# Shaping a minibinder for a proline-rich TonB domain

A lone tryptophan sat among the many prolines of the binding site on this target, a TonB C-terminal domain-containing protein from Lysobacter. The starting design, an 88-residue minibinder, paired a short strand with one of the target's strands and laid helices against a neighbouring loop. All structures and binding changes here came from a model's assessment of each predicted interface, and none was measured.

Target sequence: MIRISLRLAAVAAIAGLTACFEAPPPAPSISPTQPLARNTPPPAYPEALACEDVGGQVVLQLEIGADGRPASMRLLTSSGESQLDDAAIAAVRGWEFAPATRNGQPVTSRIQVPVTFTPPTPRPERCFVLDEQRASSLN

Starting binder: QYSRRLLRRLSPRERRLLRRQNRRSRRQFLRQLQRQQEQLGRQGYYNDEDYYNGRRRPYAMPNFKLDLSEEEADELFQDFFLAQLAQQ

Predicted structure:
């Protein structure tokens, strides 16, 4: 009752205007799915920023196409550091997902991707090499 | 979600129970989807030990969150609910 009435009511409201409308879509028999990561390597942490204890969170909004590739991308929240934002954006361009499905059919979908850049503690030994290189360049 | 016309055919008590059950079931469904997104996004890409040993550059940790409007969440849950009924 509920499944049939809901679908028929929507189509009946439209059909009152024309006689050529298509039959109502069948009720779904396959549960919908959301996109699932297939190959989503983490963004690279810009080493100079990690060594300077500069971190933050970037939040991206992705539209994932029916092919499982990012179709579009929007920066929702900046980390406050453009190099962190750019690292997140660069990584996402190459990501691959299993696409969302509705009744078994791939569809576009939207997700949010918070990316957290957390500087390592204790400070890695490599940072001292960079400190020396930076001091040499300034001289 | 049920149409307004269908809801009018039920008693006031039946409408309240149906709405309450749908909200709770919808919330549980969306919570489970969110957990699945988070678990699959964490597989295998970052190893803290390798970073501290100097073998790899540090990585940011991505997470994956649902991004659904209320209408989209309602439609997604409705499709899930109807699919479950069709399998019974």
């Amino acid at each position: 009752m509920i499944r049939i009435s809901l679908r028929l009511a929507a189509v009946a409201a439209i059909a009152g205007l024309t006689a050529c409308f298509e039959a109502p879509p069948p009720a779904p028999s396959i549960s919908p799915t959301q996109p699932l990561a297939r190959n989503t390597p983490p963004p690279a942490y810009p080493e100079a920023l990690a060594c300077e204890d500069v971190g933050g969170q970037v939040v991206l909004q992705l539209e994932i196409g029916a092919d499982g590739r990012p179709a579009s991308m929007r920066l929702l929240t900046s980390s406050g550091e453009s190099q962190l934002d750019d690292a997140a954006i660069a990584a996402v361009r190459g990501w691959e997902f299993a696409p969302a499905t509705r009744n078994g059919q791939p569809v576009t979908s939207r997700i949010q991707v918070p990316v957290t850049f957390t500087p390592p503690t204790p400070r890695p030994e490599r940072c001292f090499v960079l400190d020396e290189q930076r001091a040499s360049s300034l001289n | 979600q049920y149409s307004r016309r269908l809801l009018r055919r039920l008693s006031p008590r039946e409408r309240r129970l149906l709405r309450r059950q749908n909200r709770r079931s919808r919330r549980q469904f969306l919570r489970q989807l969110q957990r699945q997104q988070e678990q699959l996004g964490r597989q295998g890409y970052y190893n803290d030990e390798d970073y501290y040993n100097g073998r790899r550059r540090p990585y940011a940790m991505p997470n994956f969150k649902l991004d659904l409007s209320e209408e989209e969440a309602d439609e997604l849950f409705q499709d899930f609910f109807l699919a479950q009924l069709a399998q019974q």

Each round modified the current lead and was compared with it. Residues belong to the binder unless marked as the target's.

## Round 1: E72→K

Predicted affinity decreased sharply with E72→K. The glutamate, on helix 4, had formed a salt bridge with target R110, and the lysine variant could not be placed reliably. Facing that arginine with another positive charge probably turned attraction into repulsion.

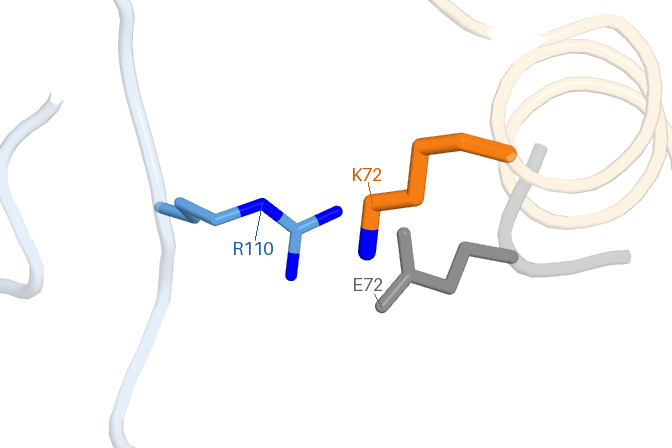
E72→K beside target R110, overlaid on the earlier pose, with the old side chain gray, the new one orange and the target residue blue. In every panel, a dashed line is a polar contact in that particular model; a bond that most other predictions lack is treated as absent in the text.

## Round 2: K65→I

The strand substitution K65→I was predicted to be harmful. Isoleucine kept lysine's backbone hydrogen bond with target Q112 and its packing against target P114, so local contacts did not explain the loss. The binder shifted, however, breaking more distant links, including R57's salt bridge with target E47.

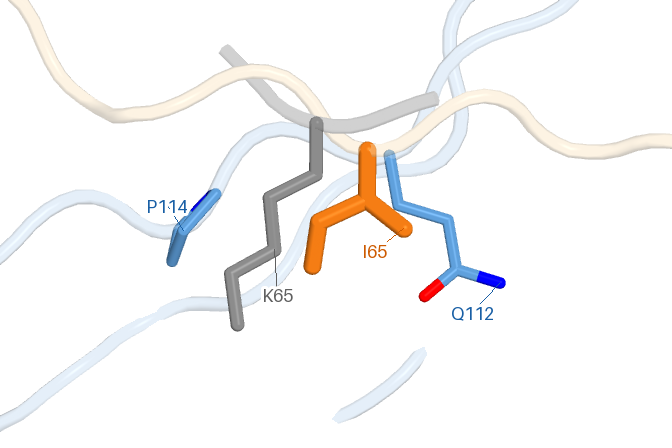
K65→I with target Q112 and P114.

## Round 3: F64→N

F64→N left predicted affinity about the same, and was not kept. The phenylalanine had reached from the strand into a largely hydrophobic patch formed by target A37, T40, W95, F97 and V113. The small, polar asparagine found no lasting partner, but the binder adopted a different pose, which may have compensated.

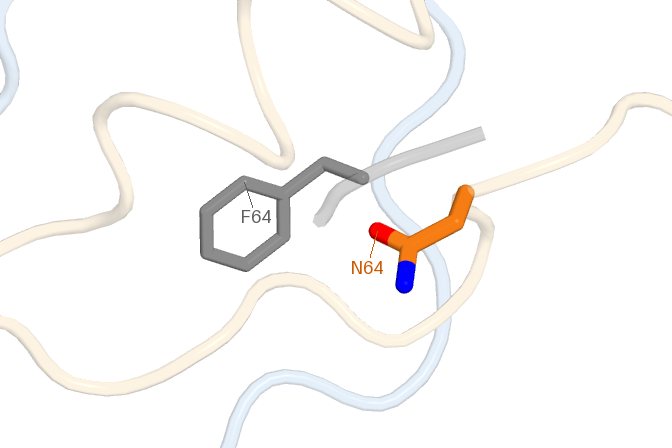
F64→N, with the old binder overlaid on the new pose and no target residue close enough to draw.

## Round 4: D79→Y

With D79→Y, the design was predicted to bind more weakly. This helix 4 aspartate had rested against target P28 and P32 while pairing with target R102. Tyrosine retained only the first of these contacts and the pose shifted, suggesting that a neutral ring was a poor replacement for the charge.

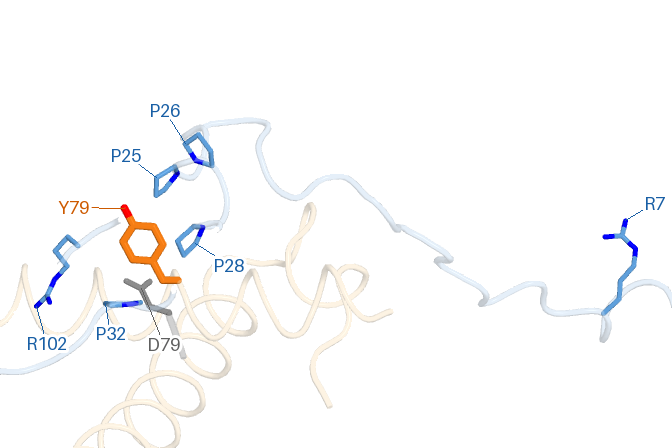
D79→Y among target residues including P28, P32 and R102.

## Round 5: Q87→P

The predicted effect of Q87→P was strongly negative. Glutamine, near the end of helix 4, had only grazed target S29, and proline made no persistent contact. Proline lacks the backbone hydrogen that helices use for bonding, so it may have disturbed the helix end and prompted the accompanying shift in pose.

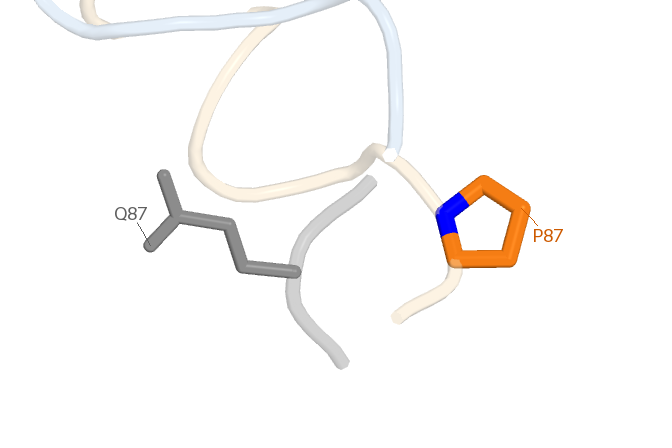
Q87→P, with the old binder overlaid on the new pose and no target residue in drawing range.

## Round 6: Q1→A + L66→V

Q1→A + L66→V was predicted to be harmless but brought no gain, so the starting design remained the current lead. Position 1 had no regular partner either way. On the strand, the shorter valine only brushed target Q34, where leucine had packed. A new contact between L33 and that glutamine perhaps made up the difference.

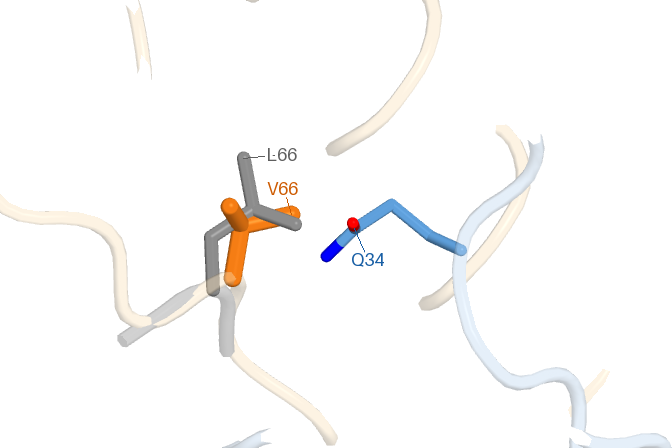
L66→V beside target Q34.

## Round 7: A60→V + D79→E

A60→V + D79→E was expected to reduce affinity. Alanine, at the start of the strand, had nestled against target P43 and F117 and shared a backbone hydrogen bond with the proline. Valine lay against target T116 instead, possibly because its branched side chain did not fit. Glutamate preserved the salt bridge with target R102 but lost target P28. Either substitution could have been responsible.

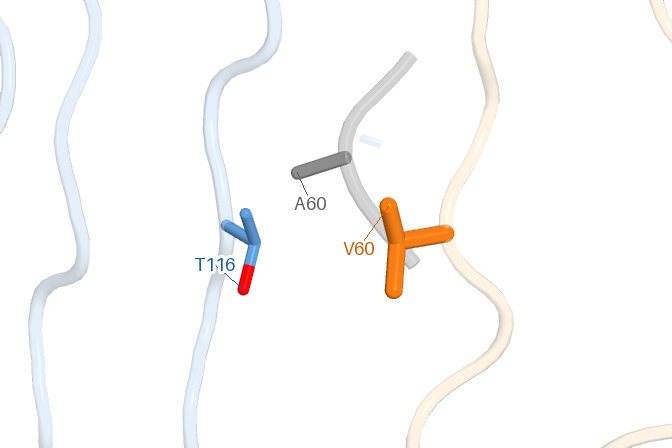
A60→V near target T116, with the old binder overlaid on the new pose.

## Round 8: R56→E + A83→G

R56→E + A83→G was predicted to be very harmful, and no dependable pose emerged. Loop residue R56 had no stable target contact, whereas A83 had sat against target S29 and I30. Glycine removed that methyl group and may have loosened helix 4, although the charge reversal could also have contributed.

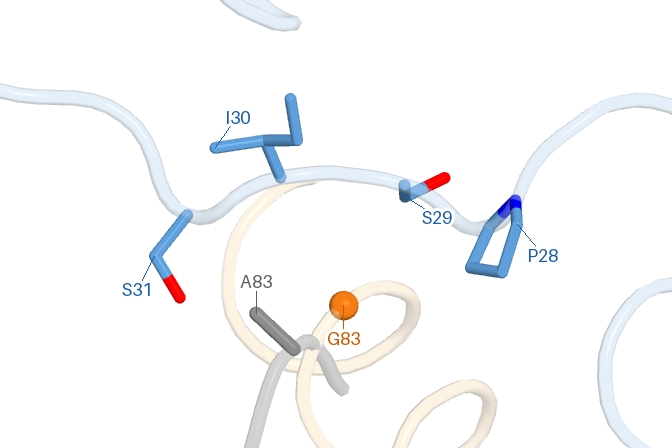
A83→G with target P28, S29, I30 and S31.

## Round 9: E75→W

The E75→W variant was predicted to bind far more weakly. On helix 4, tryptophan packed against target R102, which glutamate had scarcely reached. Elsewhere, Y51, Y52 and R57 lost links to target P120, T121 and E47, respectively. A negative charge near the arginine may have been worth more than the added packing.

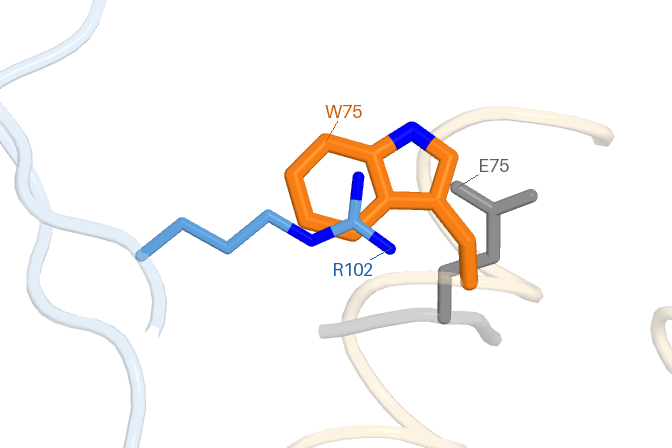
E75→W beside target R102.

## Round 10: S3→N

Predicted affinity decreased with S3→N. Neither residue held onto the target from the N-terminal loop, leaving no direct explanation. The pose shifted, bringing L6 and R9 against target A27 and P24 while Y51, Y52 and R57 lost the same links as in round 9.

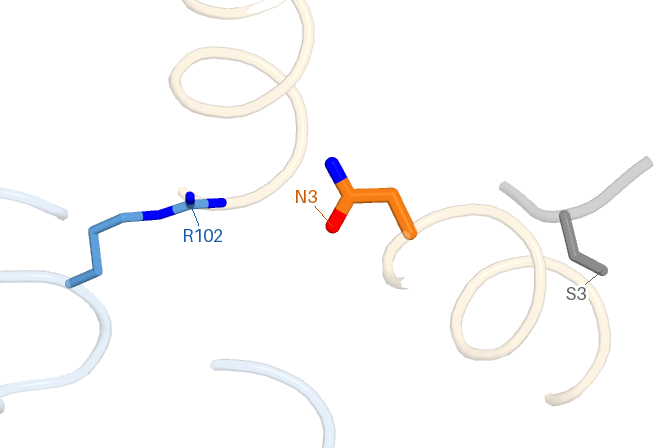
S3→N and target R102, with the old binder overlaid on the new pose.

## Round 11: L68→D

L68→D was expected to reduce affinity greatly. Leucine, in the loop after the strand, had lightly touched target Q34 and R110, and aspartate engaged neither. As the binder moved, Q37 lost its hydrogen bond to target P35 and L40 left target L36. The leucine may have helped organize the binder in a way that a charged residue could not.

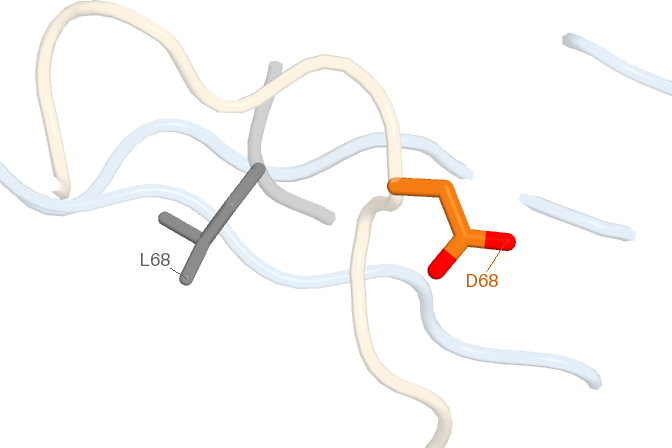
L68→D, with the old binder overlaid on the new pose and no target residue near enough to show.

## Round 12: L17→R + M61→R

With L17→R + M61→R, the design was predicted to bind more tightly and became the current lead. Position 17, on helix 2, still had no settled contact, and position 61 kept its backbone hydrogen bond with target T116. In the shifted pose, L33 and Q36 met target Q34 and L66 met target P35, while Q37 lost its hydrogen bond and F64 left target F97. The new packing may explain the gain, but neither arginine could be credited alone.

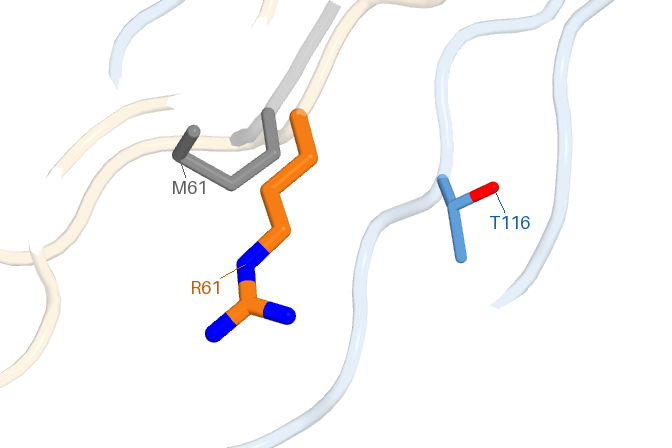
M61→R beside target T116.

## Round 13: Q39→H + A60→D

Q39→H + A60→D had a large negative predicted effect. On helix 2, histidine gave up glutamine's packing against target L36. Aspartate lost alanine's hold on target P43 and F117, and neighbouring R61 lost its backbone bond with target T116. A charge probably suited that nonpolar spot poorly, though its share of the loss was not isolated.

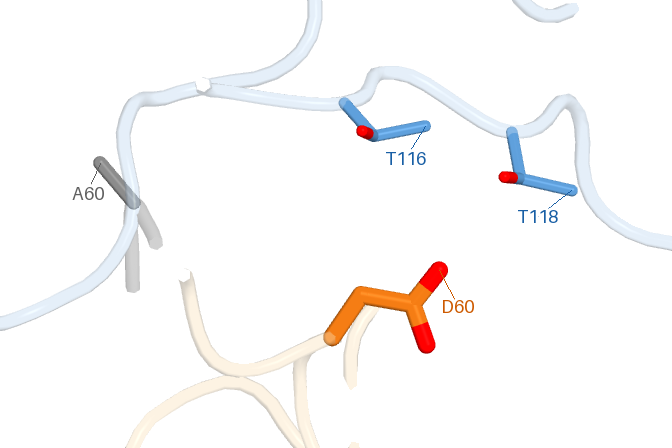
A60→D near target T116 and T118, with the old binder overlaid on the new pose.

## Round 14: Q43→R + D67→Y

Predicted affinity fell steeply with Q43→R + D67→Y, and the variant's placement became uncertain. Q43 had hydrogen-bonded to the backbone of target A37. D67, just past the strand, had bonded to target Q61, packed along target R110, I111 and Q112, and formed a salt bridge with the arginine. A bulky, neutral tyrosine was unlikely to reproduce that network, although R43 may also have hurt.

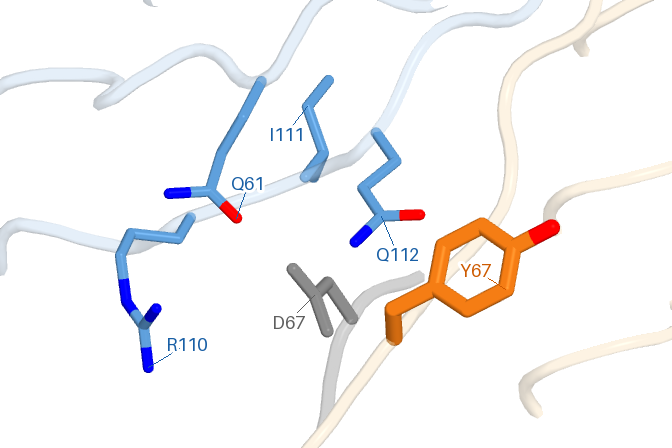
D67→Y with target Q61, R110, I111 and Q112.

## Round 15: Q43→G

Q43→G was predicted to be helpful and was carried into the current lead. Glycine surrendered the hydrogen bond to target A37 and only skimmed that stretch. Nearby L40, however, gained a backbone hydrogen bond with the same alanine and packed against target P35, while F64 regained target F97. A smaller, more flexible loop residue plausibly let helix 2 settle against the target.

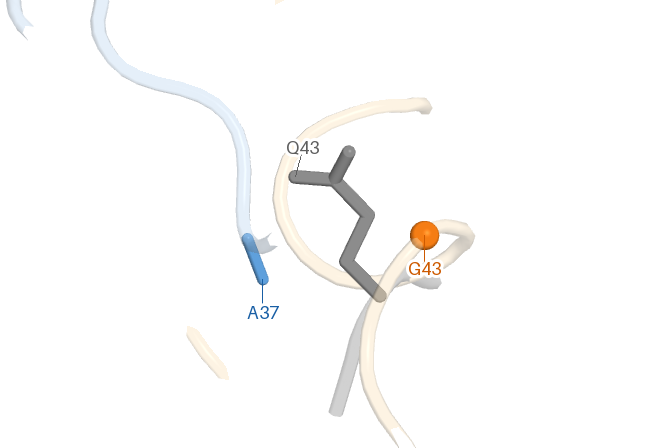
Q43→G near target A37, with the old binder overlaid on the new pose.

## Round 16: G43→E + A60→Y

The G43→E + A60→Y variant was predicted to bind much more weakly. Glutamate found no consistent partner, and tyrosine lay against target P42 and W95 instead of target P43 and F117. R61 and N63 lost their backbone bonds with target T116 and P114. The large ring may have pried the strands apart, but losing the glycine could have mattered too.

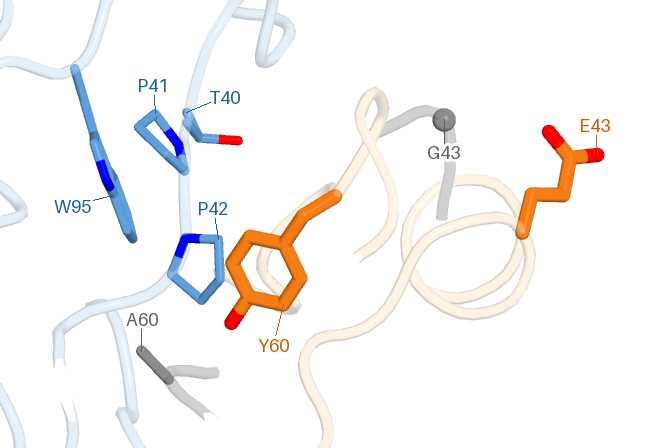
G43→E + A60→Y with target T40, P41, P42 and W95, the old binder overlaid on the new pose.

## What the predictions favored

The best design came from round 15 and carried L17→R + Q43→G + M61→R. It was predicted to bind far more tightly than the start, with a confidently modelled interface.

Final binder: QYSRRLLRRLSPRERRRLRRQNRRSRRQFLRQLQRQQEQLGRGGYYNDEDYYNGRRRPYARPNFKLDLSEEEADELFQDFFLAQLAQQ

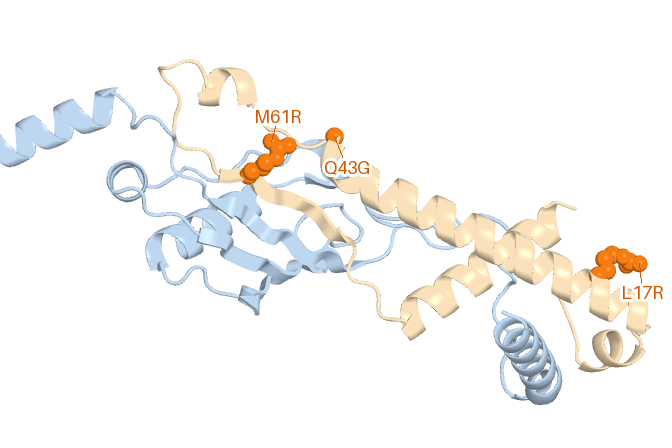
The final complex, with the target pale blue, the binder pale orange and the side chains that differ from the start as orange spheres.

The predictions favored a strand paired with the target through the backbones of R61, N63 and K65, with a small alanine at position 60 against target P43 and F117. Every variant with a larger residue there fared worse, though each carried a second substitution. Lysine was preferred to isoleucine at 65. P62 and F64 covered target W95, yet F64 could be replaced at little predicted cost in another pose.

Acidic side chains were favored near the target's arginines: D67 and E72 at target R110, and E75 and D79 near target R102. Around them, L40 packed against target P35 and L36, with glycine preferred at nearby position 43, while L76, F80, L82, A83 and A86 offered a nonpolar face to the target loop from P28 to P32.

The predictions argued against swapping those acids for basic or aromatic residues, crowding position 60, replacing L68 with an acid, or putting proline, and possibly glycine, late in helix 4.